Q: The target is ferredoxin from Halanaerobiaceae: MANPEDKFPENVRGPFFVDEGCISCGLCMEKAPYNFTFTVGDKHAIVNKQPETEEEQEQCMEALKSCPVDAIGFQ

The starting antibody Fv, numbered sequentially along each chain, is: VH: EVQLVESGGGLVQPGGSLRLSCAASGFTDDTYIIHWVRQAPGKGLEWVASILPIVGRTSYADSVKGRFTISADTSKNTAYLQMNSLRAEDTAVYYCARAGRESRGSGLAYWGQGTLVTVSS VL: DIQMTQSPSSLSASVGDRVTITCRASQSILRLLAWYQQKPGKAPKLLIYSATSLQSGVPSRFSGSRSGTDFTLTISSLQPEDFATYYCQQRSRGKGVLFTFGQGTKVEIK

Folding the sequences together gives this model.
């Protein structure tokens, strides 16, 4: 389970976050393309927009559930 | 029932090639990482390579970069380790392994039985 | 590269003893550490994941702890089936998935 104490500072404020366990695989951007992006240099993913629609919320939850290293959390 | 089964080990001369297979069954998702870990006789465990098949991302230990290639065929639930330019120090039991969902990709809960690769003249 | 220093390399103990094995990471690895037991001729068996979490089916006499970059596996009361070799293993932070195993600790009967 992702740890809020280890979340990246570049995440926009809100319930979804990416933590320091991220491996930069890009899967979360395939699942929730409006809400996740890479930082400069593709060092890791971040949440760049919290979900604003029901569709985006479902996509972010799918990104969380499918992350192979459980680096996406919800608080 | 979850299983991983390695195959393809054997005796090969230095400079030769061998392809290992890791057949998976009983897993219900496709967002997992498959790993190869080897153990030389009487020695410790050494991680070799990893693949995340859904996006095709791979990682290699420095000791095998440029010589080994990990791949996967998701339609067969099988990962492969192509080993080229084999050296005596590659002699080991080769395991495939996968993490449990809850371990964040770090705890390898599932292991095969291992397949022996012997590189000798 | 992250180095894992596992100690001791071997120890002798009696049934009922408390056994402690340590791994130190050369830099922060968060809680991305696992402990394994291996018996001769067998694949490793996961004991502890995420530094402190007990794998399903593993006896409660096994526990893991973390203090910064220092990680400890404890067997509270050694049983005859616990004579084996133990390994720690870290998962990398950052791009890619890279593992490093400790050198191993052989636990032998005294």
């Amino acid at each position: 389970m992702a740890n809020p104490e280890d979340k990246f500072p570049e995440n926009v404020r809100g319930p979804f976050f990416v933590d320091e366990g991220c491996i930069s695989c890009g899967l979360c951007m395939e699942k929730a393309p409006y809400n996740f992006t890479f930082t400069v240099g593709d060092k890791h993913a971040i949440v760049n927009k919290q979900p604003e629609t029901e569709e985006e919320q479902e996509q972010c939850m799918e990104a969380l559930k499918s992350c192979p290293v459980d680096a996406i959390g919800f608080q | 029932e979850v299983q991983l089964v390695e195959s393809g080990g054997g005796l090969v001369q230095p400079g030769g090639s061998l392809r290992l297979s890791c057949a998976a069954s009983g897993f219900t998702d496709d967002t997992y990482i498959i790993h190869w870990v080897r153990q030389a006789p009487g020695k410790g465990l050494e991680w070799v390579a990893s693949i995340l098949p859904i996006v095709g991302r791979t990682s290699y230990a420095d000791s095998v970069k440029g010589r080994f290639t990990i791949s996967a065929d998701t339609s067969k639930n099988t990962a492969y380790l192509q080993m080229n330019s084999l050296r005596a120090e590659d002699t080991a039991v080769y395991y495939c392994a996968r993490a449990g969902r809850e371990s964040r990709g770090s705890g390898l809960a599932y292991w095969g039985q291992g397949t022996l690769v012997t590189v000798s003249s | 590269d992250i180095q894992m220093t596992q100690s001791p390399s071997s120890l002798s103990a009696s049934v009922g003893d408390r056994v402690t094995i340590t791994c130190r990471a050369s830099q922060s690895i968060l809680r991305l550490l696992a402990w394994y037991q291996q018996k001769p001729g067998k694949a490793p068996k996961l004991l502890i994941y995420s530094a402190t979490s007990l794998q399903s089916g593993v006896p409660s006499r096994f526990s893991g702890s973390r203090s910064g970059t220092d990680f400890t596996l404890t067997i509270s009361s050694l049983q005859p089936e616990d004579f084996a070799t133990y390994y720690c293993q870290q998962r990398s932070r950052g791009k890619g998935v890279l593992f490093t195993f400790g050198q191993g600790t052989k636990v032998e009967i005294k």

A: Every structure and outcome here reflects a computed picture of the interface, and none is a laboratory measurement.

Q: What happens in the first step, with heavy-chain I54V and light-chain R91I?

A: The pair is predicted to bind more weakly, so the starting sequence remains the working design. In CDR-H2, Val54 rests against target Leu27 just as isoleucine does. In CDR-L3, Arg91 hydrogen-bonds to the backbone of target Gly21 and lies against Val69, whereas Ile91 only grazes target Ile23. Other backbone bonds break and form elsewhere. The lost arginine is the likelier cause, though this step cannot separate the substitutions.

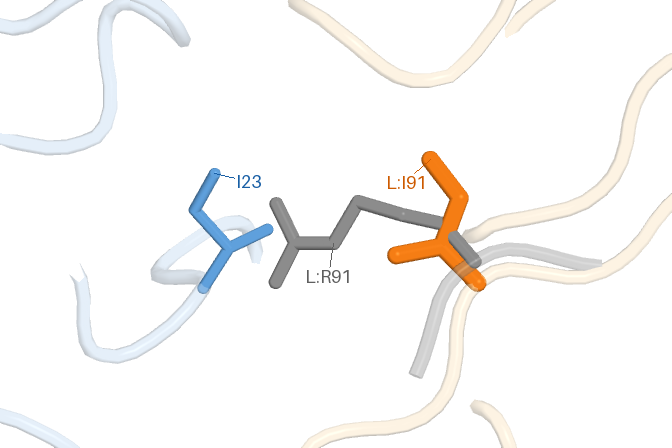
Light-chain R91I near target Ile23, with the old binder laid onto the new pose, the old side chain gray, the new one orange and the target blue. In every panel, a dashed line is a polar contact in that particular model; the discussion ignores those that don't recur across predictions.

Q: What about heavy-chain T31V with heavy-chain V55I?

A: This comes out ahead in the prediction, and both substitutions enter the working design. In CDR-H1, Thr31 touches target Leu27 and Ser66 and hydrogen-bonds to the Ser66 backbone. Valine gives up that bond and sits against Leu27 and Pro68. In CDR-H2, position 55 moves from target Leu27 to Cys25. Extra nonpolar surface plausibly suits this hydrophobic patch, but neither substitution can take the credit alone.

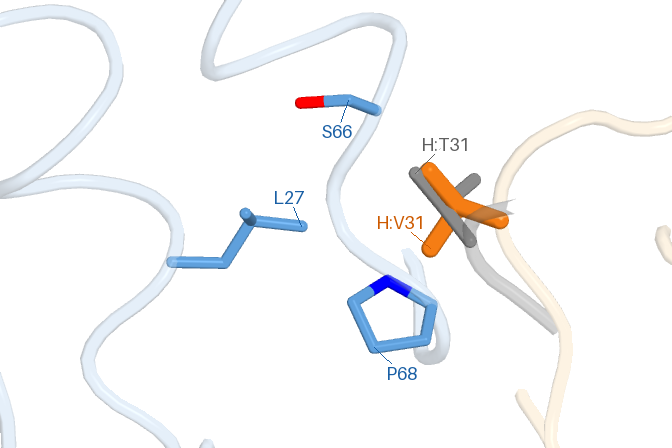
Heavy-chain T31V with target Leu27, Ser66 and Pro68.

Q: And heavy-chain G105A, in CDR-H3?

A: It is predicted to bind more tightly and is carried forward. Glycine only brushes target Val69, and alanine brushes Val69 and Asp70, so the contacts hardly explain the gain. Alanine may steady the loop by restricting its backbone.

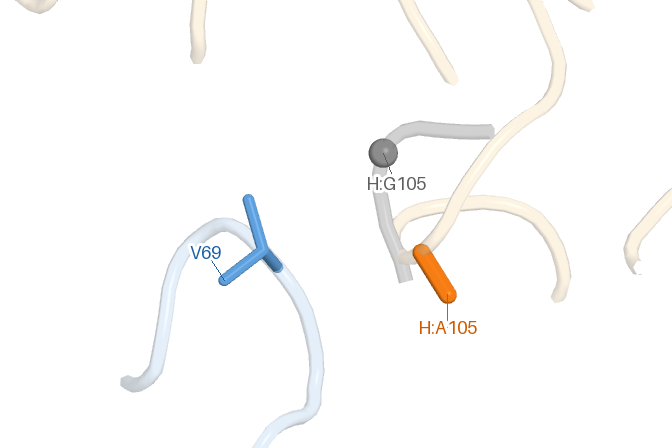
Heavy-chain G105A beside target Val69, with the old binder laid onto the new pose.

Q: How do light-chain R31Y and K95R fare together?

A: The prediction is about level, and neither is kept. In CDR-L1, Arg31 forms a salt bridge with target Glu5, while tyrosine lies against Asn3 and Asp19 and hydrogen-bonds to the latter. In CDR-L3, position 95 trades contact with target Ser24 and Asp42 for a bond to the Asp42 backbone. These may be roughly even exchanges.

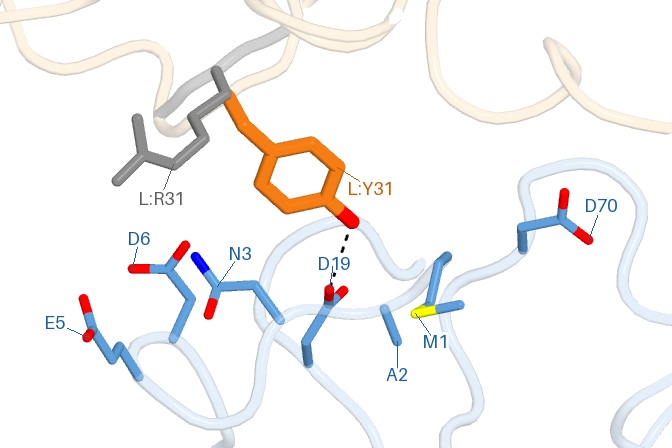
Light-chain R31Y among target residues including Asn3, Glu5 and Asp19.

Q: What comes of heavy-chain I54K plus light-chain R31H?

A: Predicted binding hardly moves, so the working design stands. Heavy-chain Lys54 still meets target Leu27, presumably through the nonpolar stem of its side chain. Light-chain His31 loses the salt bridge to target Glu5 and only skims Met1, Asn3, Asp6 and Asp19, which suggests that the bridge is dispensable.

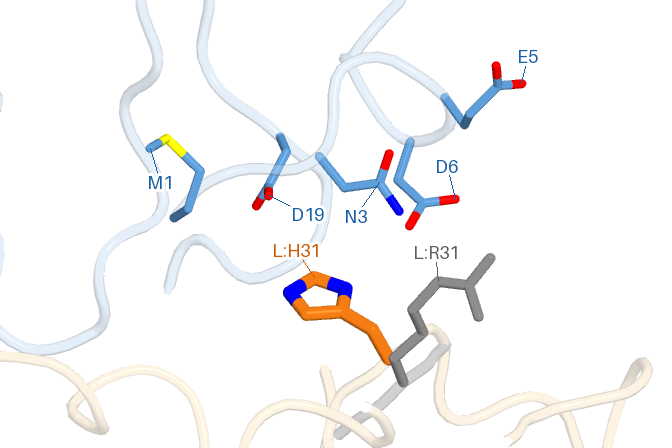
Light-chain R31H with target Met1, Asn3, Glu5, Asp6 and Asp19.

Q: What does light-chain K95P do?

A: It makes no clear difference to the prediction and is left out. Lysine touches target Ser24 and Asp42, and proline keeps only Ser24. Neither the positive charge nor the reach to Asp42 seems to count for much.

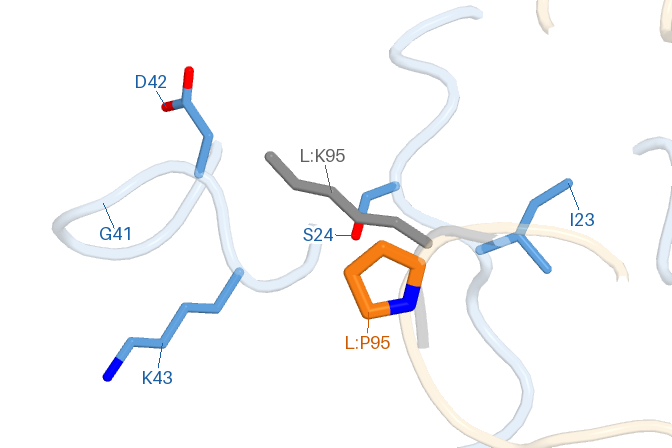
Light-chain K95P near target Ser24, Asp42 and their neighbors.

Q: And light-chain R91I by itself?

A: That is predicted to bind far more weakly and is dropped. The bond to the target Gly21 backbone and the contact with Val69 give way to a glancing touch on Ile23. The pose shifts too: heavy-chain Arg104 loses its bond to the target Lys65 backbone, and heavy-chain Arg57 swaps a backbone bond from target Ile23 to Cys25. Isoleucine is shorter and its side chain cannot donate a hydrogen bond, so it probably removes an anchor that positions the antibody.

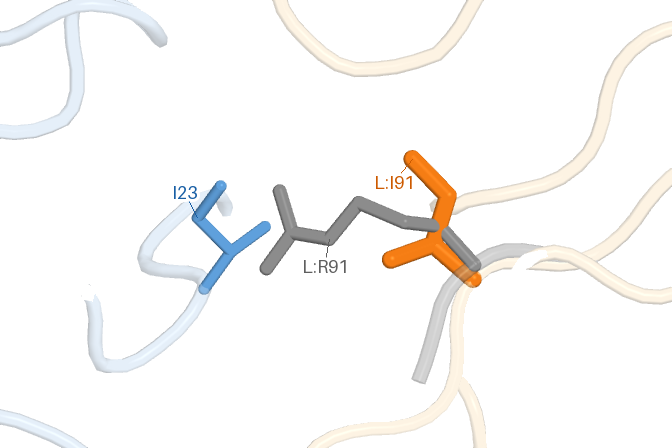
Light-chain R91I beside target Ile23, with the old binder laid onto the new pose.

Q: How about heavy-chain R57T with heavy-chain R104L?

A: The pair comes out behind in the prediction, and the working design keeps both arginines. In CDR-H2, Arg57 bonds to the backbone of target Ile23 and Ser24, while threonine finds no lasting contact. In CDR-H3, Leu104 still lies along target Pro68, Val69 and Asp70, but lacks arginine's salt bridge to Asp70 and its bonds to the Lys65 and Cys67 backbone. Either substitution, or both, could be responsible.

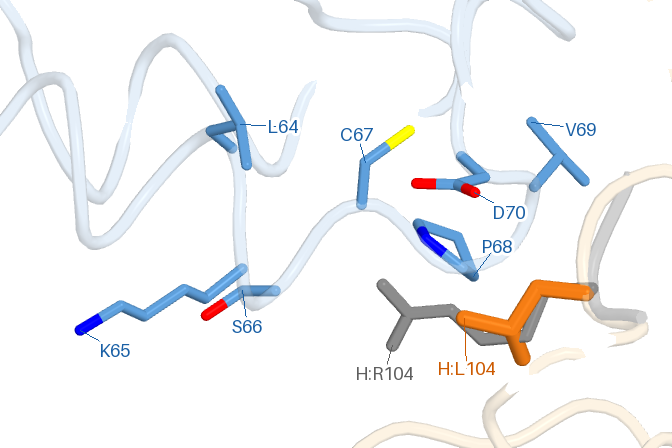
Heavy-chain R104L against the target stretch from Leu64 to Asp70.

Q: What is the result of light-chain R91S?

A: It falls far behind in the prediction, so Arg91 stays. Serine holds no stable contact with the target, giving up both Gly21 and Val69. Heavy-chain Arg104 also lets go of target Lys65 and Pro68. Serine can hydrogen-bond but is probably too short to do so here. Taken with isoleucine, this suggests that the position needs both reach and a hydrogen-bond donor.

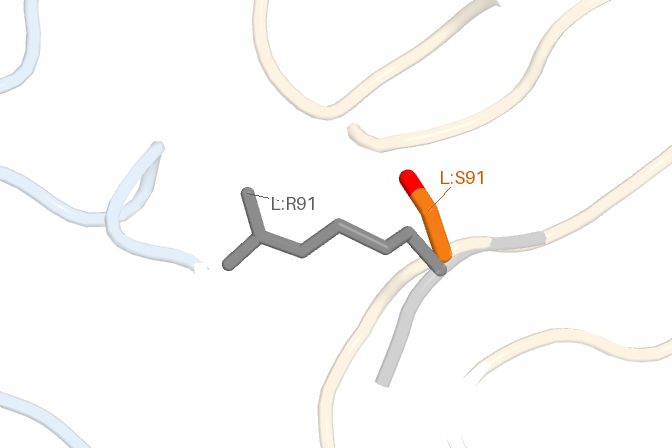
Light-chain R91S, with the old binder laid onto the new pose and no target residue near enough to draw.

Q: What follows from light-chain K95I and G96Y?

A: The design comes out about even in the prediction, and neither is adopted. Ile95 only grazes target Ile23 and Ser24, where lysine rests on Ser24 and Asp42. Gly96 brushes target Ile23, and tyrosine finds no steady partner despite its size. This part of CDR-L3 appears tolerant of different side chains.

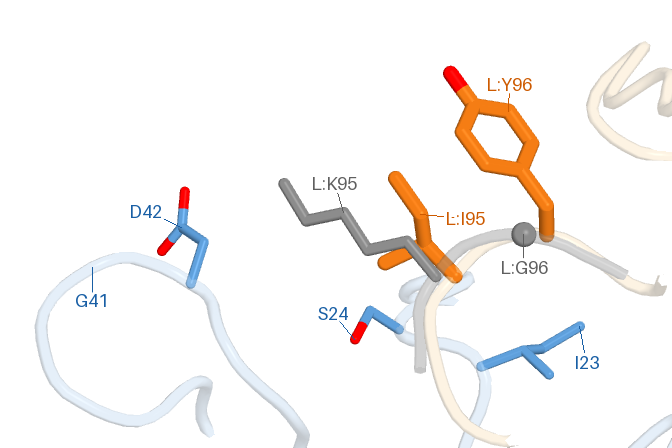
Light-chain K95I and G96Y with target Ile23, Ser24, Gly41 and Asp42.

Q: And heavy-chain R57M?

A: This substitution is predicted to bind more tightly and joins the working design. Methionine gives up arginine's bonds to the backbone of target Ile23 and Ser24 and settles against Cys25. Heavy-chain Ile55 moves from target Cys25 to Leu27, and light-chain Gly96 gains a backbone-to-backbone bond with target Ile23. Those two shifts also occur in the step containing R57T, but threonine has no steady contact of its own. A long, flexible, nonpolar side chain therefore seems a good match for the surface at Cys25.

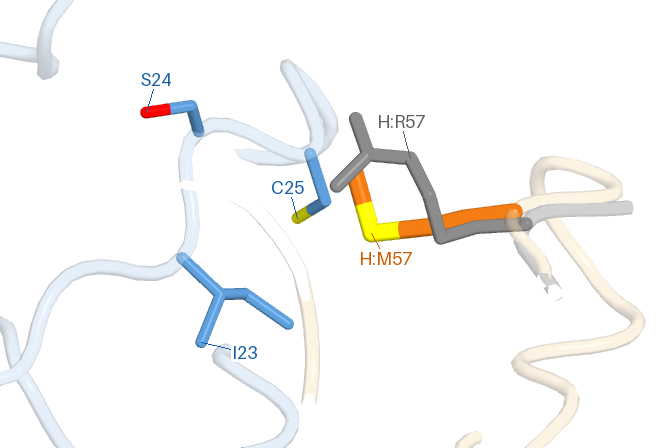
Heavy-chain R57M with target Ile23, Ser24 and Cys25.

Q: Where do heavy-chain V31I and R104K lead?

A: Predicted binding is essentially unchanged, and the pair is set aside. Ile31 keeps target Leu27 and Ser66 but loses Pro68, so the extra carbon brings no new partner. Lys104 reproduces arginine's contacts, including the salt bridge to target Asp70.

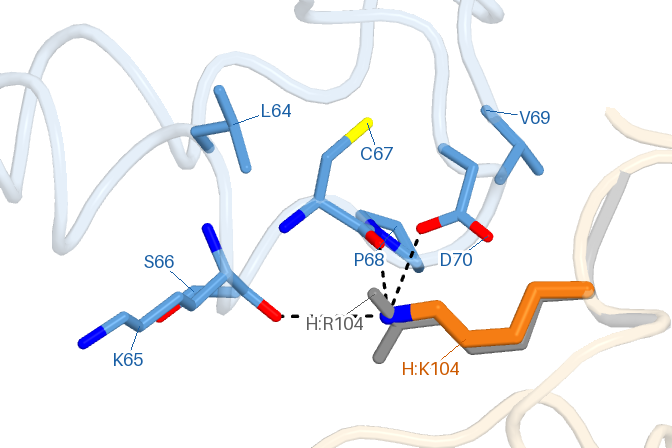
Heavy-chain R104K alongside target Leu64 through Asp70.

Q: What about heavy-chain I55L?

A: It ties with the working design in the prediction, so Ile55 remains. Leucine touches target Cys25 as well as Leu27, but neighboring heavy-chain Ile54 loses its own contact with Leu27. The hydrophobic contact seems to be redistributed with no net gain.

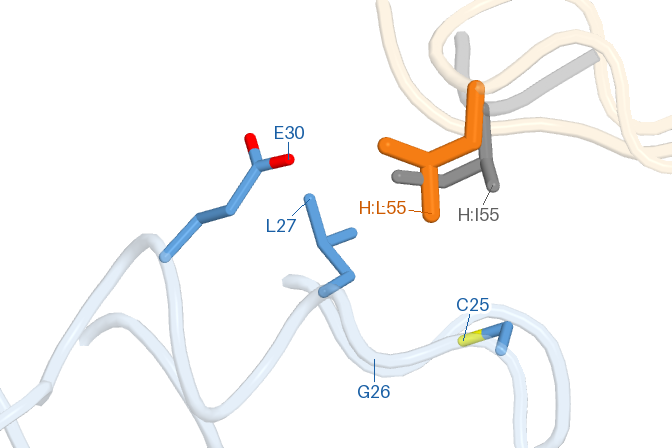
Heavy-chain I55L with target Cys25, Gly26, Leu27 and Glu30.

Q: How does heavy-chain R101L, in CDR-H3, turn out?

A: The prediction stays much the same, and the substitution is not taken up. Arginine's salt bridge with target Asp70 gives way to a faint touch from leucine. Heavy-chain Arg104 also pairs with that aspartate, which may explain why this charge can be spared.

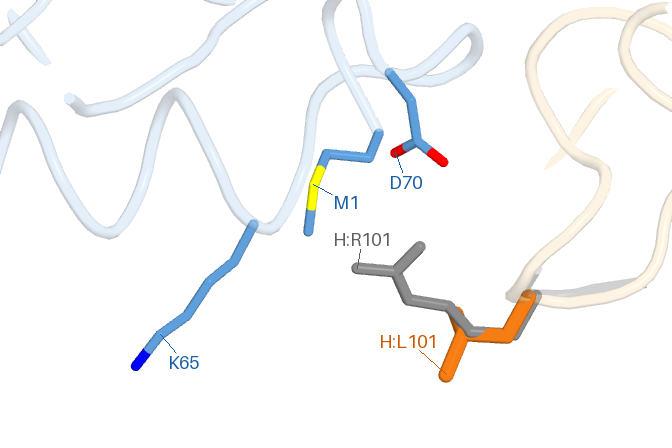
Heavy-chain R101L with target Met1, Lys65 and Asp70.

Q: And light-chain K95R alone?

A: It comes out neither ahead nor behind in the prediction, leaving Lys95 in place. Arginine keeps the contact with target Ser24 and adds a hydrogen bond to its backbone, while light-chain Arg31 loses its bridge to target Glu5. These may cancel, or both may matter little, as the other steps at these positions suggest.

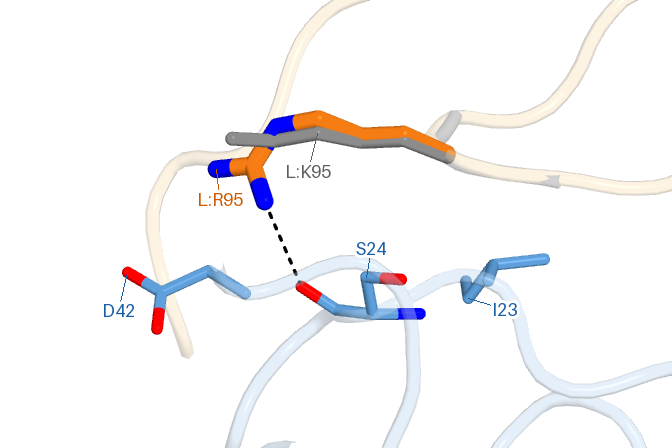
Light-chain K95R with target Ile23, Ser24 and Asp42.

Q: What does heavy-chain R104K do on its own?

A: It is predicted to bind about as tightly, and the working design retains arginine. Lysine makes the same bonds to the backbone of target Lys65 and Cys67, lies along Pro68, Val69 and Asp70, and keeps the Asp70 salt bridge. Either long, positively charged side chain appears to serve.

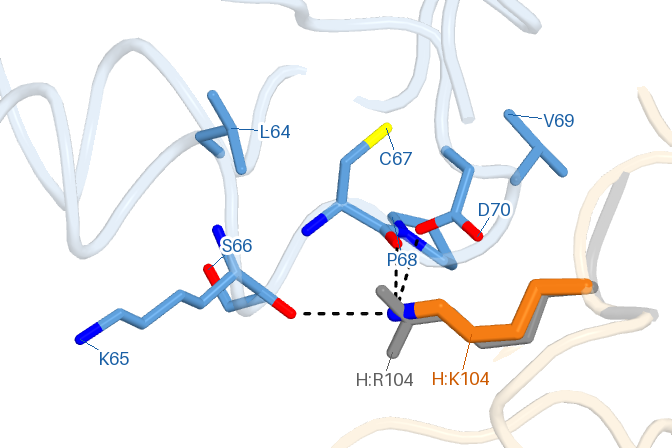
Heavy-chain R104K with target Lys65, Cys67, Asp70 and adjacent residues.

Q: Which design is best overall?

A: It carries heavy-chain T31V, V55I, R57M and G105A, with the light chain unchanged. It is predicted to bind far more tightly than the start, and its interface is modelled with confidence. Its sequence is: VH: EVQLVESGGGLVQPGGSLRLSCAASGFTDDVYIIHWVRQAPGKGLEWVASILPIIGMTSYADSVKGRFTISADTSKNTAYLQMNSLRAEDTAVYYCARAGRESRASGLAYWGQGTLVTVSS VL: DIQMTQSPSSLSASVGDRVTITCRASQSILRLLAWYQQKPGKAPKLLIYSATSLQSGVPSRFSGSRSGTDFTLTISSLQPEDFATYYCQQRSRGKGVLFTFGQGTKVEIK

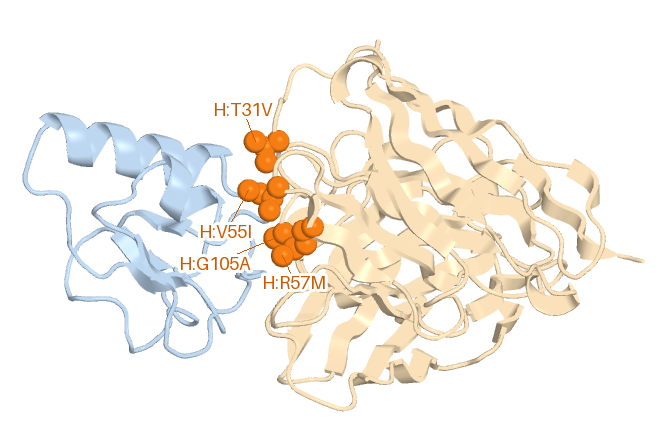
The final complex, with the target pale blue, the binder pale orange and the side chains that differ from the start as orange spheres.

Q: What does this target want from a binder?

A: The predictions most clearly favor arginine at light-chain 91, reaching the backbone of target Gly21 and resting on Val69. They also favor a nonpolar face over target Cys25, Leu27 and Pro68, supplied by heavy-chain Val31, Ile54, Ile55 and Met57, along with Ile33 and Leu52, which no step varies. Heavy-chain 104 suits arginine or lysine, able to pair with target Asp70 and bond to the nearby backbone, and alanine is preferred to glycine at heavy-chain 105.

Light-chain 31 and 95 and heavy-chain 101 accept the replacements tried with little predicted effect, so a salt bridge alone does not mark a position as essential. The predictions argue against shorter side chains such as isoleucine or serine at light-chain 91, and against combining a short residue at heavy-chain 57 with an uncharged one at heavy-chain 104.